Interviewer: The target is the regulatory protein Cro from Pseudomonas: MERISLSDFVTKIGQARVARALGCKPASIAKALKARRNIEVSVDTDGSCIAQEVRPFPSIAPDDLELQQAKSSSLA

The starting design is an 86-residue minibinder: SVDNKSVEEFINERFEEAVKSAKSPKEREEYIHDGKLLVNDLKKYGAGLTEEEVQELVDMKKDPNLDFFLLKISIAALFRPHRAAQ

Predicted complex (target, then binder):
């Protein structure tokens, strides 16, 4: 079983083929990439694909992380 | 127009390239197995493909960037609805 990030997958075969492989609409792929979601695609030996989102634990919301980064930058 | 025989030959050509590039006996055996599955799917479901799906196979044939791994994924995705309808 191999793994590939969603963004690498789209780069390699294009958004339409990725959407077909995952059984979703191309717009859903575009939205997930724009939101910078951490999605990994696992590919089975028969070519079937399962997508899973990886989130940190404990949960740190992206807005909180950006706020922390902005706070650090203004101190510099 | 594209028929199943020309697509089968294309898949077999890419399959043979992958087998030649295999770095271990296990990897070689996996490529042989995967190639047979793809050809079997084409023989089983190929007559049921829409014109749009046949055109996608033609486009895959023309795409030099699809190695055997990416080709396997792309073809499996085309056959998934046809498998589910059985």
């Amino acid at each position: 079983m191999e793994r590939i990030s969603l963004s690498d997958f789209v780069t390699k075969i294009g958004q339409a083929r990725v959407a077909r492989a995952l059984g979703c609409k191309p717009a859903s792929i575009a939205k997930a990439l724009k939101a910078r979601r951490n999605i990994e695609v696992s590919v089975d030996t028969d070519g079937s694909c399962i997508a899973q989102e990886v989130r940190p634990f404990p949960s740190i919301a992206p807005d909180d992380l950006e706020l922390q980064q902005a706070k650090s930058s203004s101190l510099a | 127009s594209v028929d199943n025989k020309s697509v089968e030959e294309f898949i077999n050509e890419r399959f043979e390239e992958a087998v030649k590039s295999a770095k271990s006996p296990k990897e070689r055996e996996e490529y042989i197995h995967d190639g047979k599955l793809l050809v079997n799917d084409l023989k089983k479901y190929g007559a049921g493909l829409t014109e749009e799906e046949v055109q996608e196979l033609v486009d895959m044939k023309k795409d030099p960037n699809l190695d055997f791994f990416l080709l396997k994924i792309s073809i499996a995705a085309l056959f998934r609805p046809h498998r589910a309808a059985q």

How does it sit?

Designer: Mostly on its fourth helix. Binder F69, L70 and I73 cover a largely nonpolar patch that includes target F9, I13 and V43. Binder E56 forms salt bridges with target R17 and R20, and binder K72 hydrogen-bonds to the backbone of target T45. All structures and outcomes here are computed, not measured.

Interviewer: The first trial is E56M/M60F. E56 has those salt bridges, and M60 grazes target R17. Which is predicted to bind more tightly, variant or start?

Designer: The start, which remains our working design. The variant has no reliable pose. Methionine cannot pair with the arginines' charge, which may matter, but M60F could contribute too.

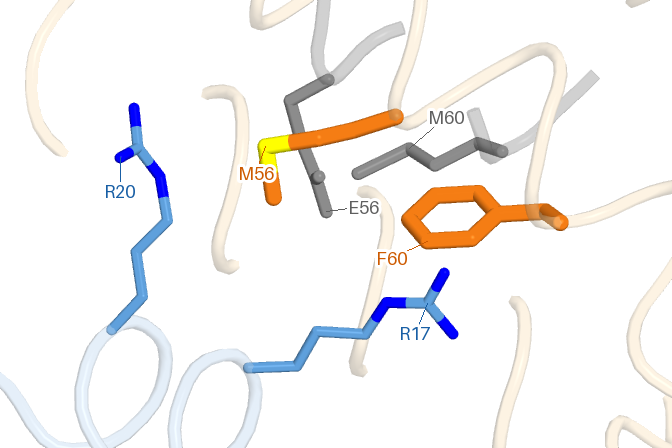
E56M/M60F near target R17 and R20, with old side chains gray, new ones orange and target residues blue. Throughout, dashed lines are the polar contacts of just the one model drawn; only those that persist from model to model count as bonds in the text.

Interviewer: A77 rests against target R20 and A21. Is A77G likely to reinforce the interaction?

Designer: Yes, likely reinforced, so it is carried forward. Glycine only brushes those residues, and K72 loses its hydrogen bond, but binder L37, E56 and R80 gain packing on target D46, R20 and G23, respectively. Removing the methyl may let the helix settle closer.

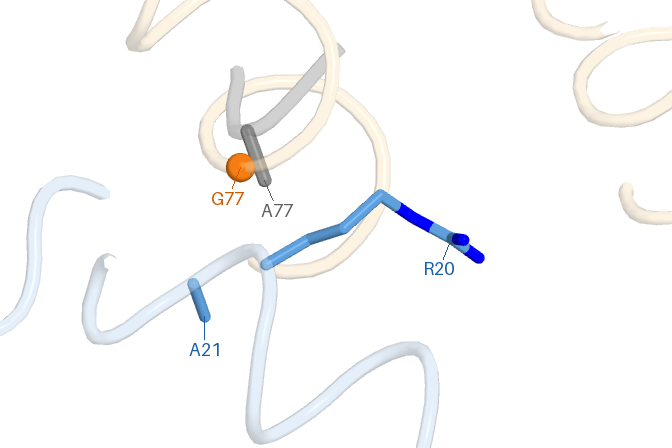
A77G beside target R20 and A21.

Interviewer: L38, in helix 2, has no steady target contact. Does L38N reduce predicted binding?

Designer: Yes, sharply, leaving no dependable pose. Contacts don't explain this; perhaps the leucine supports the binder's own fold.

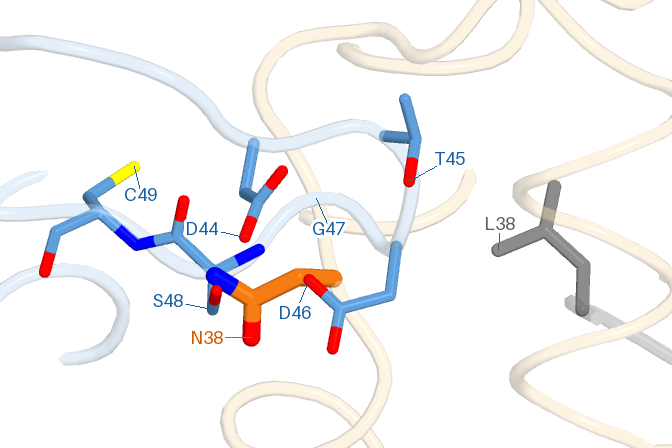
L38N laid onto the earlier design's pose, near target D44 through C49.

Interviewer: D34 barely reaches target T45, and S74 skims target I13 and R17. With D34Q/S74Q, does the modelled hold change?

Designer: Yes, it loses hold, and its placement becomes uncertain. The longer glutamines may crowd the interface, though neither is tested alone.

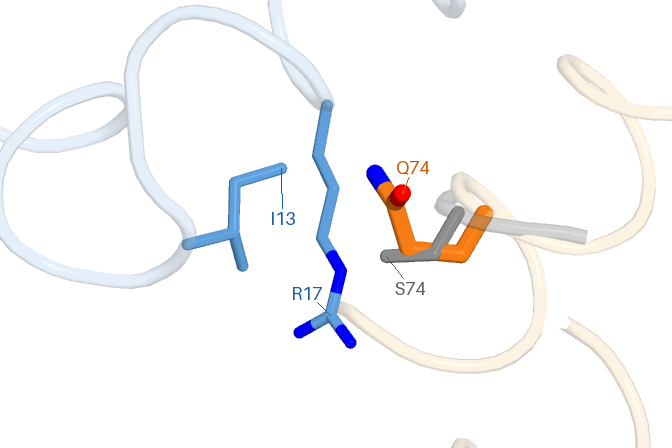
S74Q near target I13 and R17.

Interviewer: L70 lies against target K12 and I13. What happens to predicted binding with L70W?

Designer: It improves, and the edit stays. Tryptophan keeps both contacts and adds target I4 and F9, probably covering more nonpolar surface with its broad ring. Binder F69 also reaches I4, and K72 regains its bond to target T45.

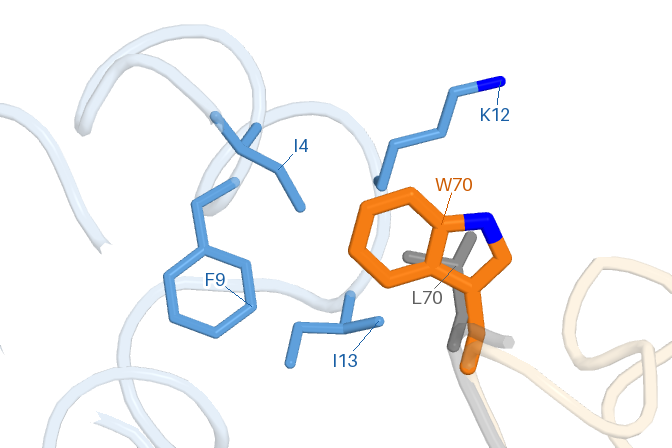
L70W against target I4, F9, K12 and I13.

Interviewer: I73 packs against target F9 and V43. Which should bind more tightly, I73S or the working design?

Designer: The working design, by far. The variant finds no convincing pose. A small polar serine probably leaves a hole in the hydrophobic center of the interface.

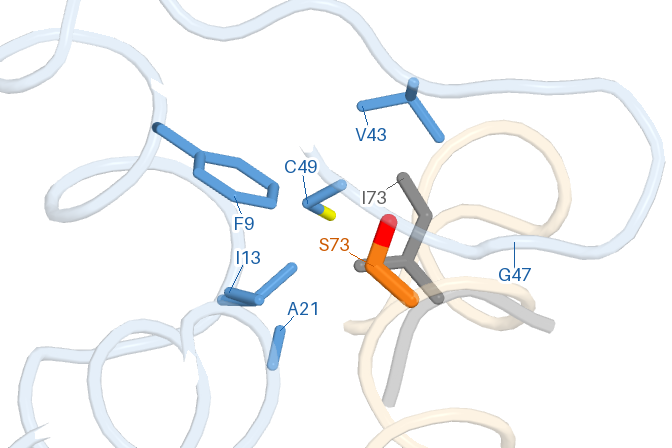
I73S amid target residues including F9, I13 and V43.

Interviewer: D34 skims target T45, and A76 sits on target G47. Is D34S/A76V likely to strengthen the interaction?

Designer: Yes, likely so, and both are kept. S34 hydrogen-bonds to the T45 backbone, V76 stays on G47, and binder I73 adds target C49. The new bond or a snugger valine could be responsible; the trial doesn't separate them.

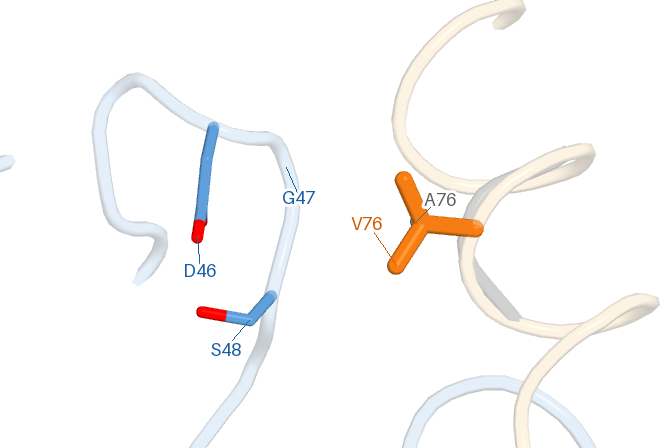
A76V near target D46, G47 and S48.

Interviewer: Now V76 sits on target G47, while L78 grazes target R20. Does V76Y/L78H reduce predicted binding?

Designer: Yes, greatly. Tyrosine extends to target S48, histidine packs against R20, and binder R83 gains a salt bridge with target D46. But K72 stops packing on D46, and its backbone bond moves from target T45 to D44. The added bulk may shift the binder along that loop.

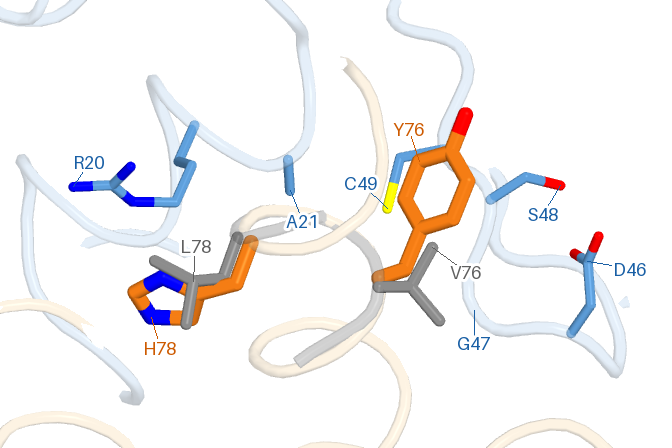
V76Y/L78H near target R20, A21 and D46 through C49.

Interviewer: F69 touches target E2, I4 and V43, and W70 touches I4, F9, K12 and I13. Does F69Y/W70F alter the modelled hold?

Designer: Not really, so the working design stands. F70 keeps tryptophan's partners, suggesting another aromatic ring can serve. Y69 loses I4, and the binder's S34 bond and I73 contact with target C49 disappear, at no clear net cost.

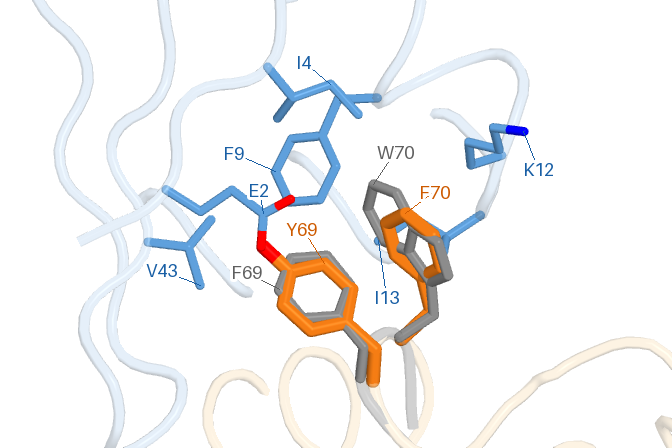
F69Y/W70F against target E2, I4, F9, K12, I13 and V43.

Interviewer: Binder F15 in helix 1 and G46 in helix 2 have no steady target contact. What happens to predicted binding with F15A/G46A?

Designer: It improves, and both carry forward. Neither alanine has a steady contact either, though K72 gains packing on target T45. The effect is presumably indirect. Alanine generally stabilizes helices better than glycine, but neither edit can be credited alone.

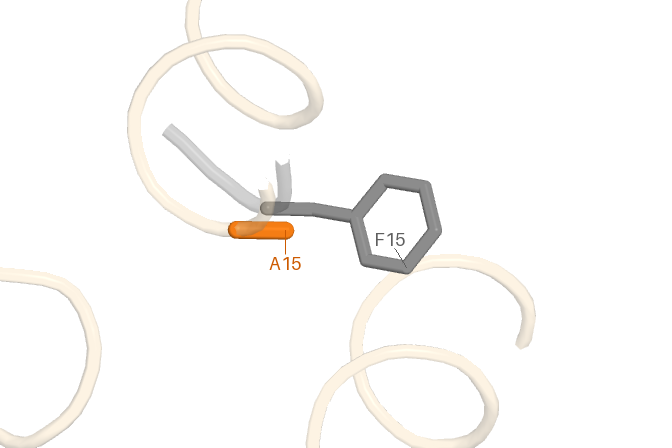
F15A, with no target residue close enough to draw.

Interviewer: N65, in a loop, hydrogen-bonds to the backbone of target K12. Which is predicted to bind more tightly, N65Q or the working design?

Designer: Neither; they look equivalent, and N65 stays. The longer glutamine loses the bond and only brushes K12, so that bond seems to contribute little.

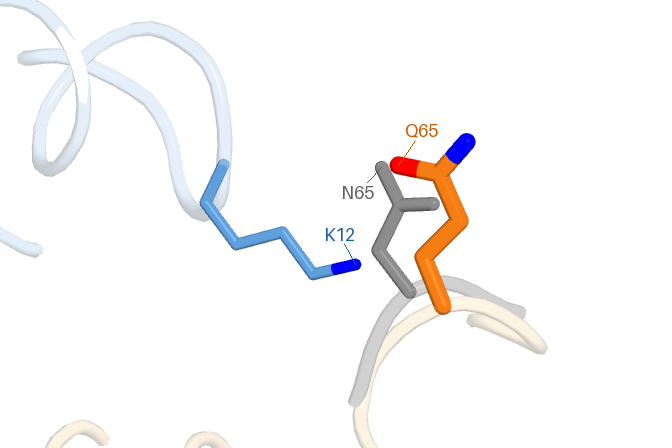
N65Q beside target K12.

Interviewer: R80, late in helix 4, leans on target G23. Is R80P likely to reinforce the interaction?

Designer: No, likely undermined, and badly. Proline makes no steady contact, although binder L37 picks up target D46. Lacking a backbone NH, proline may also distort the helix.

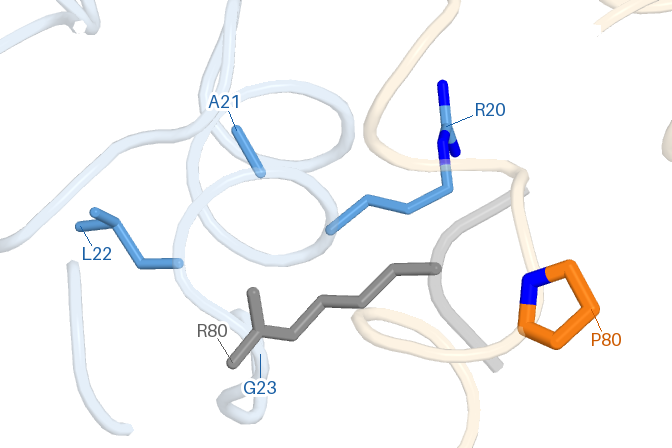
R80P near target R20 through G23.

Interviewer: E56 packs and pairs with target R17 and R20, and F69 covers target E2, I4 and V43. Does E56M/F69Y reduce predicted binding?

Designer: Yes, it does. M56 keeps the packing without the salt bridges, though binder E53 now pairs with R20. Y69 trades its packing for a hydrogen bond to E2, and binder S34, K72 and I73 each lose a contact. Both trials containing E56M fare worse, hinting that the charge matters, but neither isolates it.

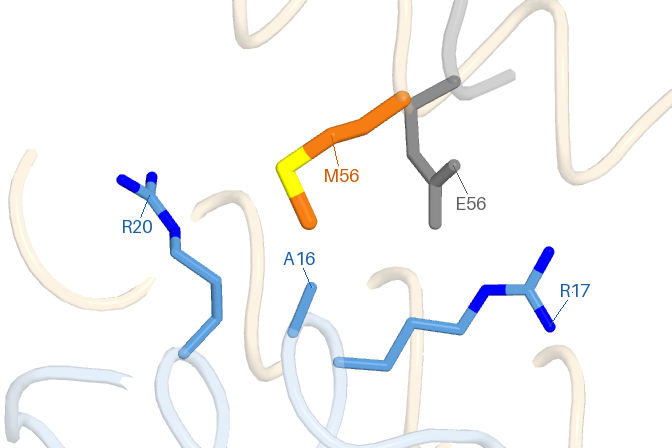
E56M near target A16, R17 and R20.

Interviewer: F69 has those same partners, and G77 just brushes target R20 and A21. With F69R/G77D, does the modelled hold change?

Designer: Yes, it falls off steeply, with no trustworthy pose. Arginine puts charge against nonpolar I4 and V43, and aspartate adds charge and bulk where space looks scarce. Either could be costly.

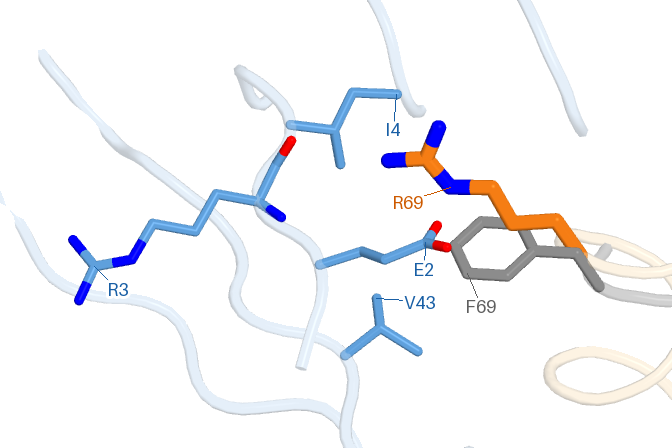
F69R near target E2, R3, I4 and V43.

Interviewer: What happens to predicted binding with V76F alone, replacing the valine on target G47?

Designer: It weakens. The ring spreads across target D46, G47 and S48, and binder L37 reaches D46, but K72 loses its hold on T45 and D46. As with tyrosine, a large ring seems to displace the lysine, so touching more residues need not help.

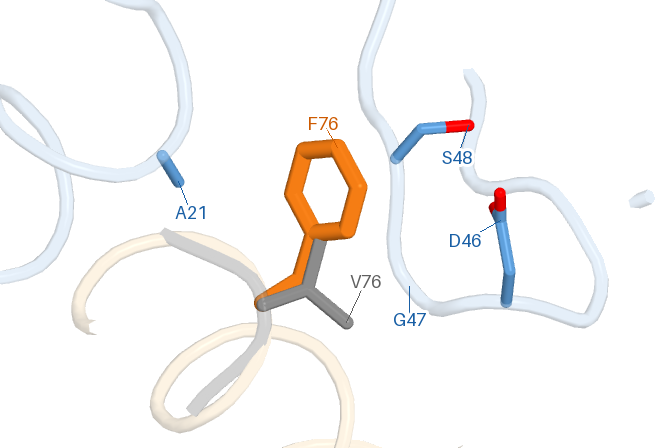
V76F near target A21, D46, G47 and S48.

Interviewer: G77E changes only the glycine skimming target R20 and A21. Which should bind more tightly, variant or working design?

Designer: The working design, by a wide margin; the variant has no reliable pose. An acid near R20 sounds attractive, but even alanine fares worse than glycine, so room is probably the constraint.

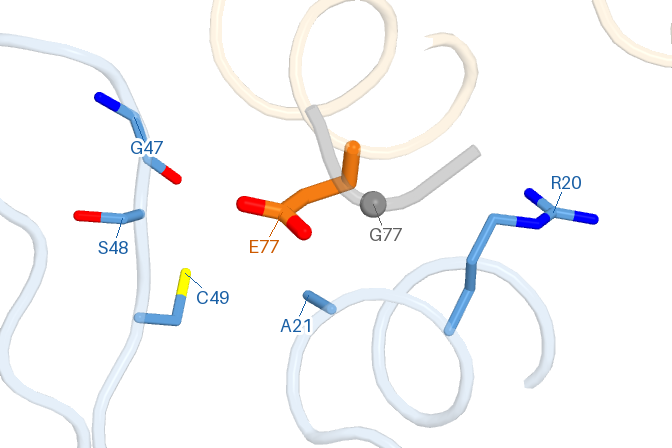
G77E near target R20, A21 and G47 through C49.

Interviewer: W70 spans target I4, F9, K12 and I13, while S74 grazes target I13 and R17. Is W70D/S74W likely to reinforce the interaction?

Designer: No, likely severely undermined, with no convincing pose. Aspartate replaces a ring with charge on a mostly nonpolar patch, and tryptophan may not fit at 74. Their shares are unknown.

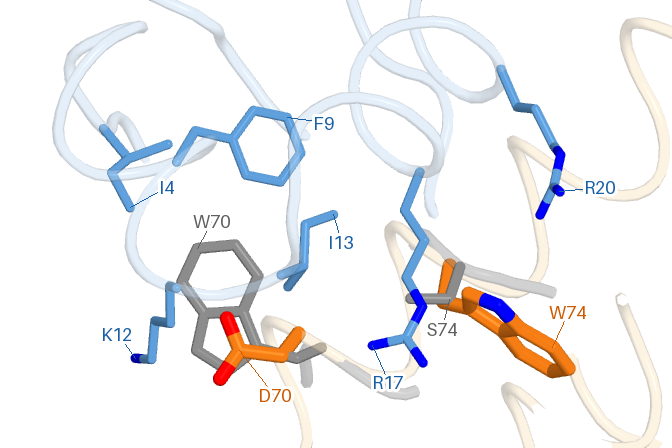
W70D/S74W near target I4, F9, K12, I13, R17 and R20.

Interviewer: With W70 on that patch and V76 on target G47, does W70V/V76N reduce predicted binding?

Designer: Yes, heavily. V70 keeps K12 and I13 but loses I4 and F9, probably being too short. N76 adds target S48, K72 again slips from target T45 to D44, and E56 loses its salt bridge with target R20. Both edits may contribute.

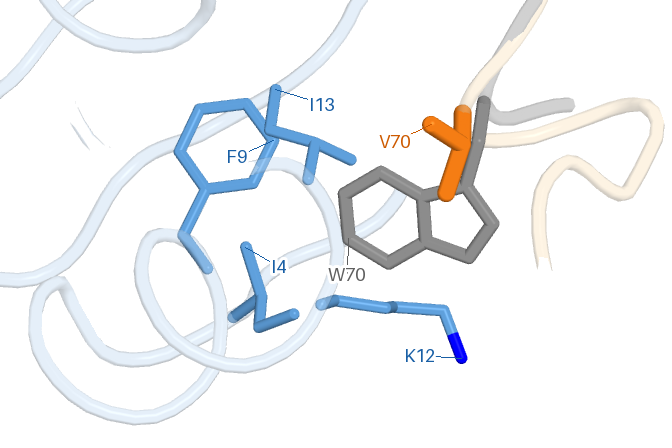
W70V against target I4, F9, K12 and I13.

Interviewer: Which design comes out best overall?

Designer: The one carrying F15A/D34S/G46A/L70W/A76V/A77G. It is predicted to bind far better than the start, with a confidently modelled interface.

Its sequence is: SVDNKSVEEFINERAEEAVKSAKSPKEREEYIHSGKLLVNDLKKYAAGLTEEEVQELVDMKKDPNLDFFWLKISIVGLFRPHRAAQ

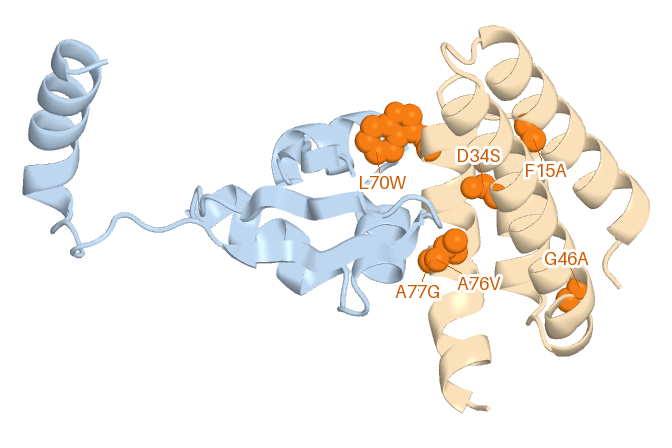
The final complex, with the target pale blue, the binder pale orange and side chains that differ from the start as orange spheres.

Interviewer: So what does this target want from a binder?

Designer: The predictions favor a hydrophobic face on helix 4: aromatic rings at 69 and 70, and isoleucine at 73, together covering target I4, F9, I13 and V43. They favor glycine at 77 and a compact nonpolar residue such as valine at 76. Around that core, the best design has an acid at 56 facing target R17 and R20, and S34 and K72 bonding to the backbone of target T45.

They disfavor charged or small polar residues in the core, rings at 76, acids at 77 and proline at 80. Enlarging 74 also looks risky, though it is only tried in pairs. Every replacement for V76 breaks the bond from K72 to target T45, so check an edit's neighbors as well as its own contacts. And avoid assuming that a residue without steady target contact, such as L38, is free to change.